Student: The target is a bacterial antibiotic biosynthesis monooxygenase.

Target sequence: MQQRGNKMSAATVVVSFQAKPDQVESLLKFLSGVQSRVIEAGCLSISLLQDQDDPTRIFEIEVWKTADGHQKFVQSATTSGAFKPFETLLAGPIKANYLKTVKHSEA

Starting binder: LEELAERIIELARRAERTRDPRERERIRREARRRMREFRREAKRQGYTEESLMGFLQRMAPAFIDAAGDGLLFDIFFDFLERLGQ

Here is the predicted structure of the unmutated complex.
Amino acid sequence: MQQRGNKMSAATVVVSFQAKPDQVESLLKFLSGVQSRVIEAGCLSISLLQDQDDPTRIFEIEVWKTADGHQKFVQSATTSGAFKPFETLLAGPIKANYLKTVKHSEA
Amino acid sequence: LEELAERIIELARRAERTRDPRERERIRREARRRMREFRREAKRQGYTEESLMGFLQRMAPAFIDAAGDGLLFDIFFDFLERLGQ
Repeated sequence: MQQRGNKMSAATVVVSFQAKPDQVESLLKFLSGVQSRVIEAGCLSISLLQDQDDPTRIFEIEVWKTADGHQKFVQSATTSGAFKPFETLLAGPIKANYLKTVKHSEA
Repeated sequence: LEELAERIIELARRAERTRDPRERERIRREARRRMREFRREAKRQGYTEESLMGFLQRMAPAFIDAAGDGLLFDIFFDFLERLGQ
């Protein structure tokens, strides 16, 4: 039996941001402010994370109802241009990885 | 147009140092009015969508610093979404 419902199952997305050195705080503030809209769009949970050694490396771990929901959110935000004013905070491109759970363990 | 943007930024700073719920709601209403005023003035001055976006890119760091994830962020984000449509 083969699973075929990836777009209908929960999906984990890791989004990576590279902040300009002098814009780290601003990027964190912006991403924090956007979280409620990400939840409204179908995200089940979102964590904003920062590398402990390199403060310019910022990550979001997002769990979505479907991978399609994330893709639609990104498409809508891109089409509207709502993120354009904030692109000046970044030193490089935003990267998103769509992930499936291979094994889960808890303490 | 810059003066209007600076007034909105100052309103965001005030919102973040205000704790009284009634005053915070008054600030939200004023922010909506100022953003409508900003849009009207940009249109009157002949800003295109592209030139207005360039203006907003210059001002965004100051607004984000003032507003953060606070009271006025959603209003500003809504404004950006409508401007791009």

Tutor: Every structure and binding effect described here is computed rather than measured.

Student: The first candidate makes binder edits E49Q and Q57E, in helix 3. What happens?

Tutor: E49 has no steady contact, while Q57 lies against target K84, P85 and T88 and hydrogen-bonds to the K84 backbone. The pair is predicted to be tolerated, scoring about level, so the working design stays. E57 loses that bond and T88, suggesting neither is essential.

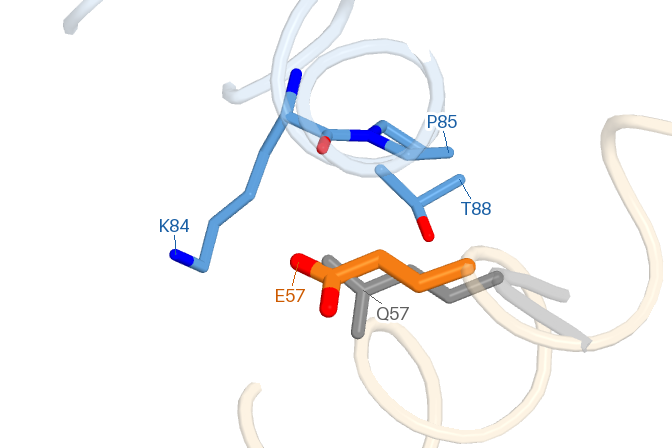
Q57E beside target K84, P85 and T88, with the old side chain gray, the new orange and target residues blue. In every panel, a dashed line is a polar contact in that particular model; the text follows the consensus of the predictions, so the two can differ.

Student: What about I64W with G68L?

Tutor: I64 rests on target S26 and F30, and loop residue G68 grazes target K29. This candidate scores below the working design, with no reliable placement on the target. Tryptophan may be too bulky, or the loop may need glycine's flexibility.

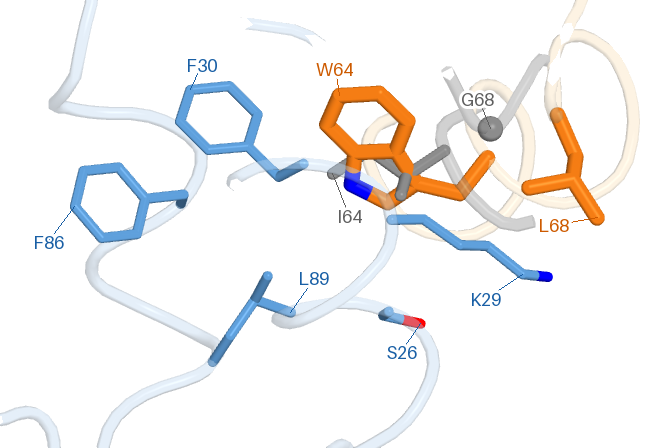
I64W and G68L with target S26, K29, F30, F86 and L89.

Student: And Q57I with F73I?

Tutor: Besides Q57's contacts around target K84, this involves F73 in helix 4, which covers target F30, G33 and V34. Predicted affinity decreases, and the binding position becomes uncertain. Isoleucine may cover that patch less well than a flat ring.

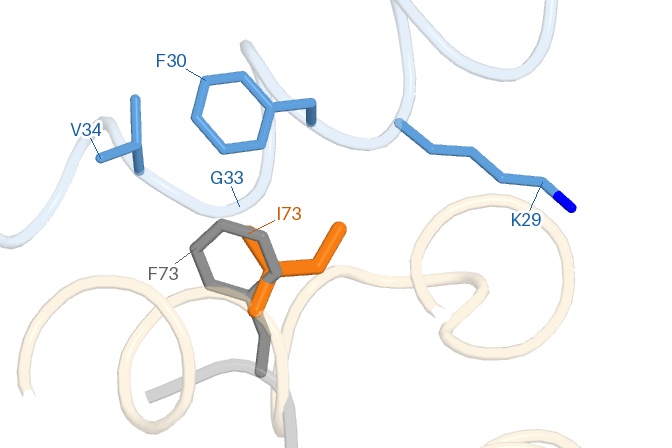
F73I with target K29, F30, G33 and V34.

Student: How do F77Q and E81L fare?

Tutor: F77 nestles among target F30, V34, R37, A82 and F83, and E81 forms a salt bridge with R37. The edits are predicted to be damaging, leaving no dependable pose. A polar amide in a greasy site and a lost charge pair could each contribute.

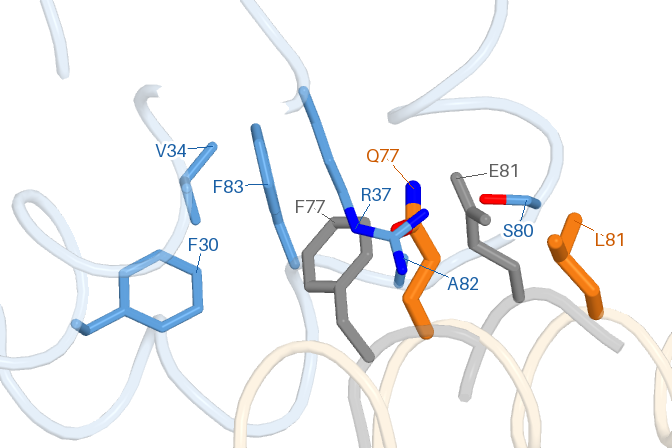
F77Q and E81L, overlaid on the earlier design's pose, with target F30, V34, R37, A82 and F83.

Student: Suppose we take M53E and Q57K.

Tutor: Both original residues lean on target K84 and P85. The candidate is inferior by the score, and its docking is unresolved. Charged groups may make poor partners for the proline ring, though E57 was tolerated.

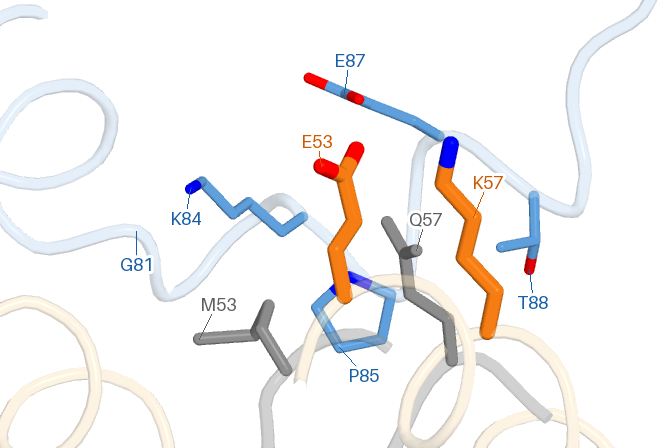
M53E and Q57K near target K84, P85, E87 and T88.

Student: What do E81K and Q85I do?

Tutor: E81 pairs with target R37, while the binder's terminal Q85 only brushes target S80. Predicted affinity falls, with no trustworthy pose. Lysine would plausibly repel the arginine that glutamate attracted.

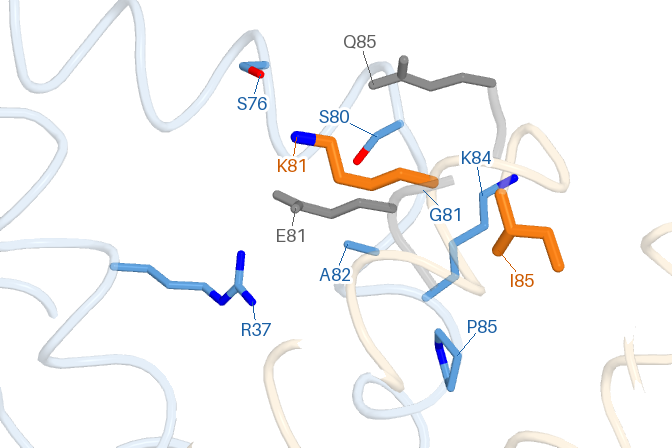
E81K and Q85I, overlaid on the earlier design's pose, near target R37, S80 and A82.

Student: Next, L56A and F73H?

Tutor: L56, in helix 3, just reaches target P85, and F73 covers the patch around target F30. Together the edits score below the working design and give no clear binding position. Both reduce hydrophobic surface, a possible cause.

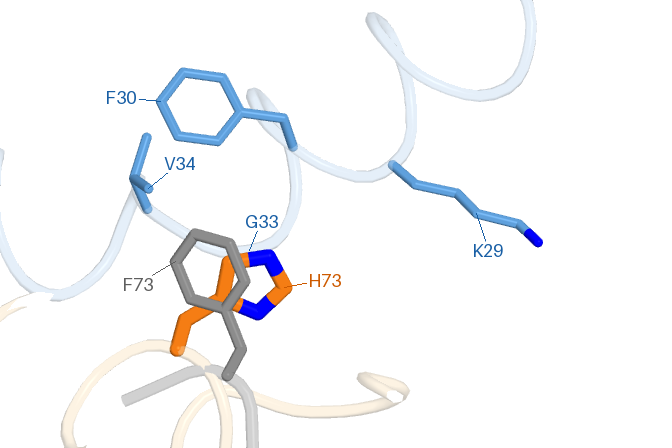
F73H with target K29, F30, G33 and V34.

Student: And A60V with F76Y?

Tutor: A60, in helix 3, sits against target P85, while F76, in helix 4, has no steady contact. This pair is predicted to be damaging, and no convincing complex emerges. Valine may crowd the interface, or tyrosine's hydroxyl may disturb the binder's own packing.

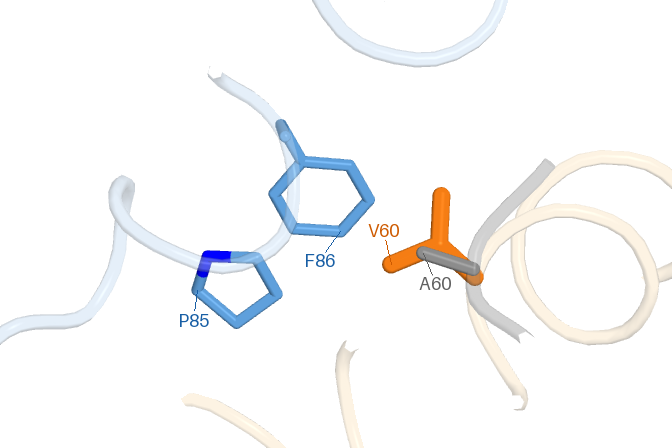
A60V beside target P85 and F86.

Student: What about P61K and G70Q?

Tutor: P61, within helix 3, skims target Q23, S26 and L89, and G70, starting helix 4, makes no lasting contact. Predicted affinity increases greatly, and this becomes the working design. Q70 hydrogen-bonds to the target's G33 backbone, while K61 has no steady partner. Binder L56 now packs on target P85 and binder F77 on target F86, although Q57 releases target K84 and D65 loses a hydrogen bond to target K29. Replacing proline and glycine probably steadies both helices, but the two edits' shares cannot be separated.

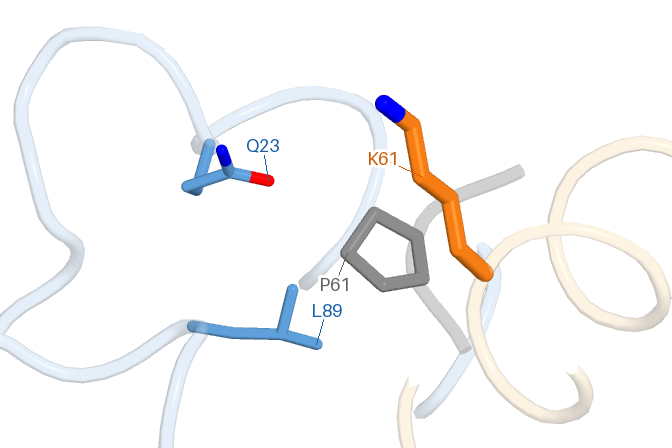
P61K with target Q23 and L89.

Student: From there, how do Q57Y and A60F compare?

Tutor: Q57 now touches target P85 and T88, and A60 touches target F86. The candidate scores far below the working design. Y57 keeps only T88, while F60 reaches target F30, P85, F86 and L89. However, binder L56 loses P85, and binder I64 and F76 lose F86, so the added bulk seems to displace its neighbors.

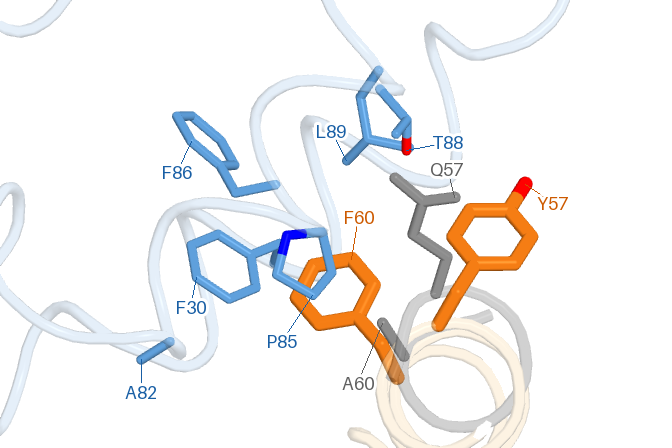
Q57Y and A60F with target F30, P85, F86, T88 and L89.

Student: What happens with M53K and L56A?

Tutor: Both original residues contact target P85, and M53 also meets target K84. The pair is predicted to be severely damaging. A56 still reaches P85, but K53 makes no steady contact and binder F76 loses target F86. The hydrophobic cover probably thins, and K84 may repel the new lysine.

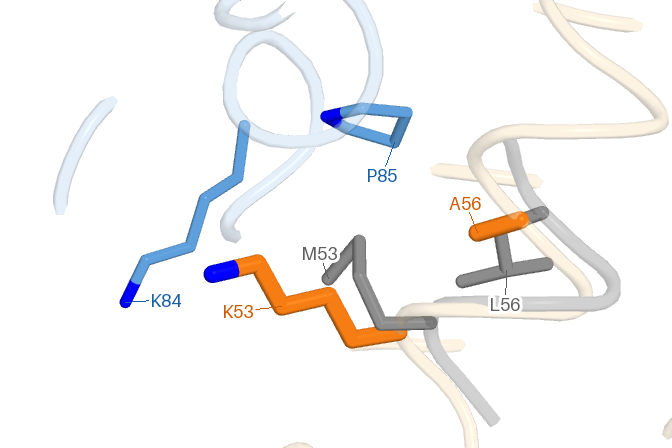
M53K and L56A beside target K84 and P85.

Student: And E49Q with F77M?

Tutor: E49 grazes target S80, G81 and K84, and F77 contacts target V34, R37, A82, F83 and F86. This candidate is superior by the score and becomes the working design. Q49 hydrogen-bonds to the S80 backbone, and M77 trades V34 for target F30. Flexible methionine may fit this hydrophobic site better. E49Q brought no gain alongside Q57E earlier, but the background differed, so credit remains uncertain.

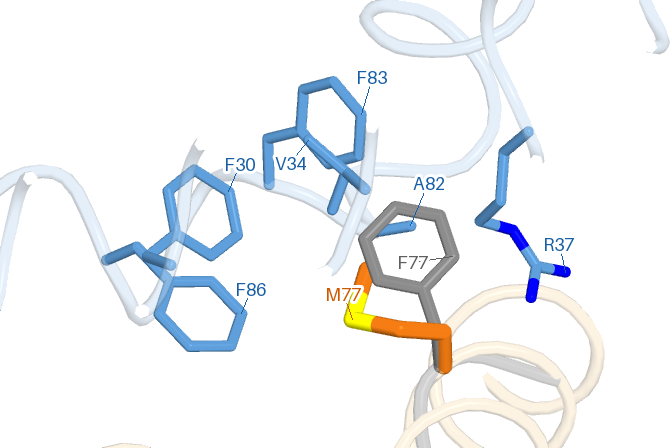
F77M among target F30, V34, R37, A82, F83 and F86.

Student: How about A60R and E81R?

Tutor: A60 lies against target F86, and E81 pairs with target R37. Predicted affinity decreases sharply, with no reliable pose. One arginine likely overfills a tight, nonpolar spot, while the other would face a like charge.

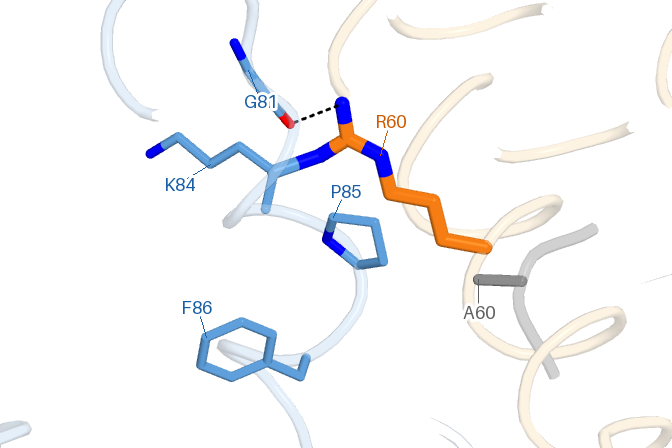
A60R near target G81, K84, P85 and F86.

Student: Then Q57M with F73I?

Tutor: Q57 touches target P85, and F73 spans target F30, G33 and V34. The result is much inferior by the score. M57 adds target T88 and binder I64 gains target L89, but I73 retains only G33, and binder Q70 loses its hydrogen bond. Reduced coverage by the smaller side chain is a likely cause.

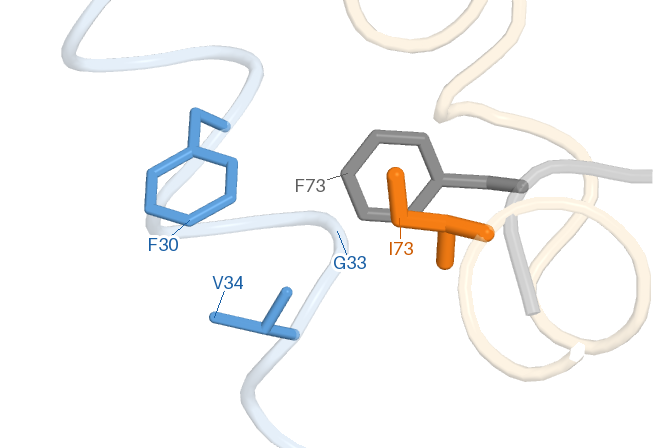
F73I with target F30, G33 and V34.

Student: What do I64W and M77Y give?

Tutor: I64 contacts target S26, K29, F30 and F86, while M77 contacts target F30, R37, A82, F83 and F86. These edits are predicted to be highly damaging. W64 shifts toward target P85 and L89, and Y77 gains target V34 but loses F30 and F86. Despite a salt bridge from binder D65 to target K29, binder M53 and L56 leave P85, and A60 leaves F86. The large rings may wedge helix 3 out of position.

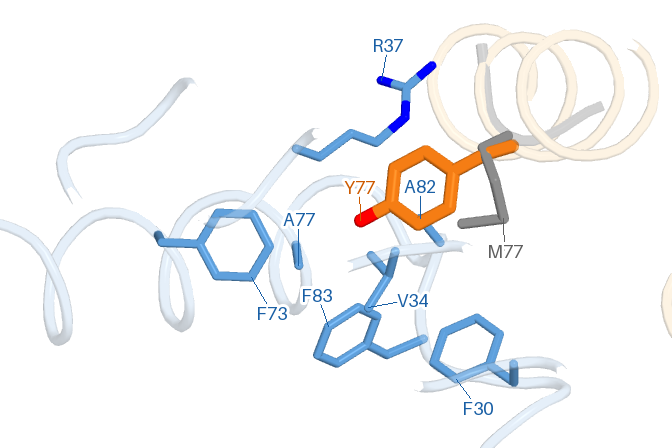
M77Y with target F30, V34, R37, A82 and F83.

Student: And L56P with A60I?

Tutor: L56 rests on target P85, and A60 on target F86. The candidate scores well below the working design and cannot be placed with confidence. Proline probably disrupts helix 3, and isoleucine may be too large for alanine's space.

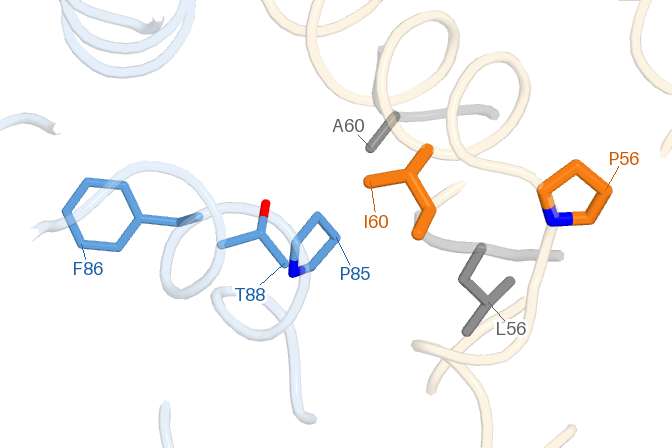
L56P and A60I near target P85, F86 and T88.

Student: What about F76L and D78I?

Tutor: F76 meets target F86, and D78 forms a salt bridge with target R37. There is a large decrease in predicted affinity, and the pose is uncertain. Losing either the aromatic contact or the charge pair could explain it.

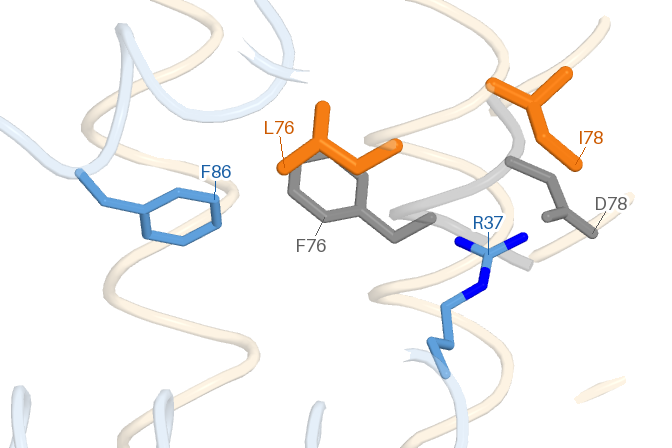
F76L and D78I with target R37 and F86.

Student: How do E50D and F73Y do?

Tutor: E50, in helix 3, has no steady partner, and F73 covers target F30, G33 and V34. This one is inferior by the score. Salt bridges form from D50 to target K84 and from binder D65 to target K29, yet Y73 keeps only G33, and binder I64 exchanges target F30 for L89. The hydroxyl may suit this nonpolar patch poorly.

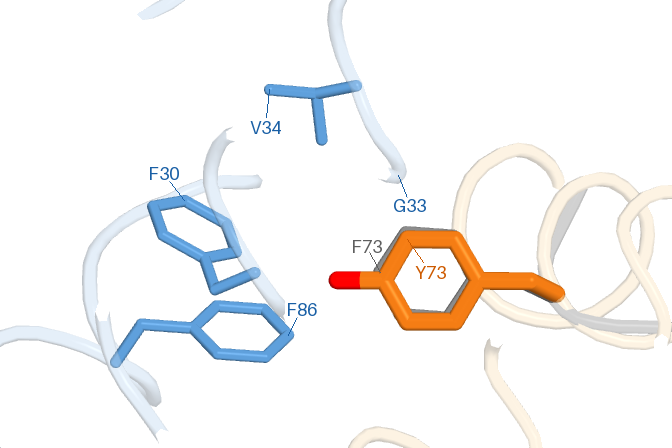
F73Y with target F30, G33, V34 and F86.

Student: And Q57Y with Q70K?

Tutor: Q57 touches target P85, and Q70 hydrogen-bonds to the target's G33 backbone. Predicted affinity decreases, so the working design stays. Y57 adds target T88, and binder A60, I64 and F73 gain packing, but K70 merely brushes target S32 and G33. The lost hydrogen bond may matter, though Y57 could also be responsible.

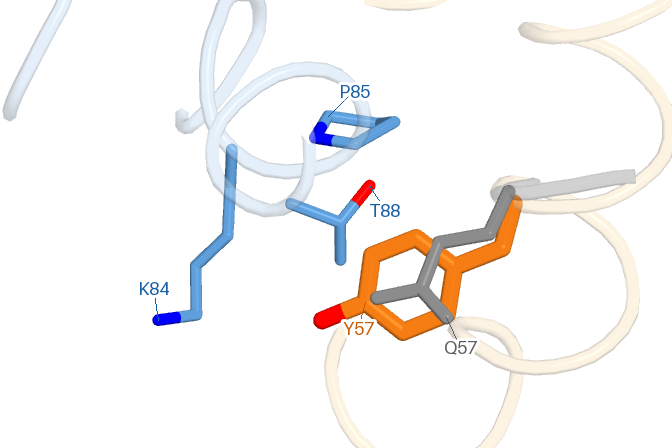
Q57Y beside target K84, P85 and T88.

Student: Which design comes out best overall?

Tutor: The one carrying E49Q, P61K, G70Q and F77M, which scores far above the start and has a confidently predicted interface.

Final binder: LEELAERIIELARRAERTRDPRERERIRREARRRMREFRREAKRQGYTQESLMGFLQRMAKAFIDAAGDQLLFDIFMDFLERLGQ

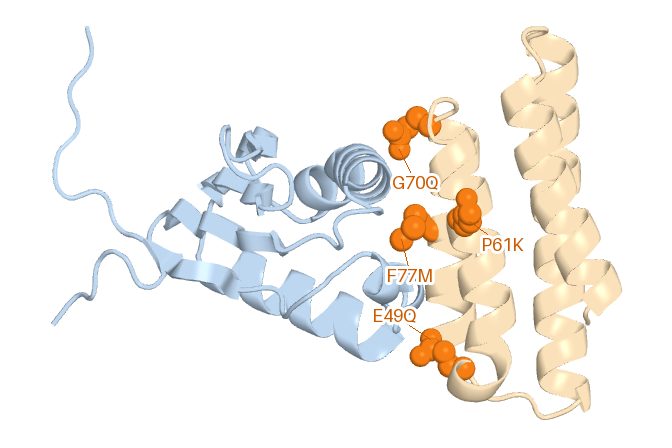
The final complex, with the target pale blue, the binder pale orange and side chains differing from the start as orange spheres.

Student: What does this target want from a binder?

Tutor: Edits came in pairs, so single-position lessons are inferences. The predictions favor two steady helices covering the hydrophobic surface around target F30, V34, F83, P85 and F86. On binder helix 3, that means nonpolar M53 and L56, a small A60 and a medium-sized I64. On helix 4, it means phenylalanines at 73 and 76, flexible M77 and nonpolar L80.

Around that core, they favor acidic binder D74, D78 and E81 facing target R37, and glutamines at 49 and 70 bonding to the backbone of target S80 and G33. They disfavor proline within helix 3, added bulk at 60 or 64, charge at 53, polar groups at 73 or 77, and positive residues facing R37. Extra contacts at the rim do not appear to repay lost packing in the core.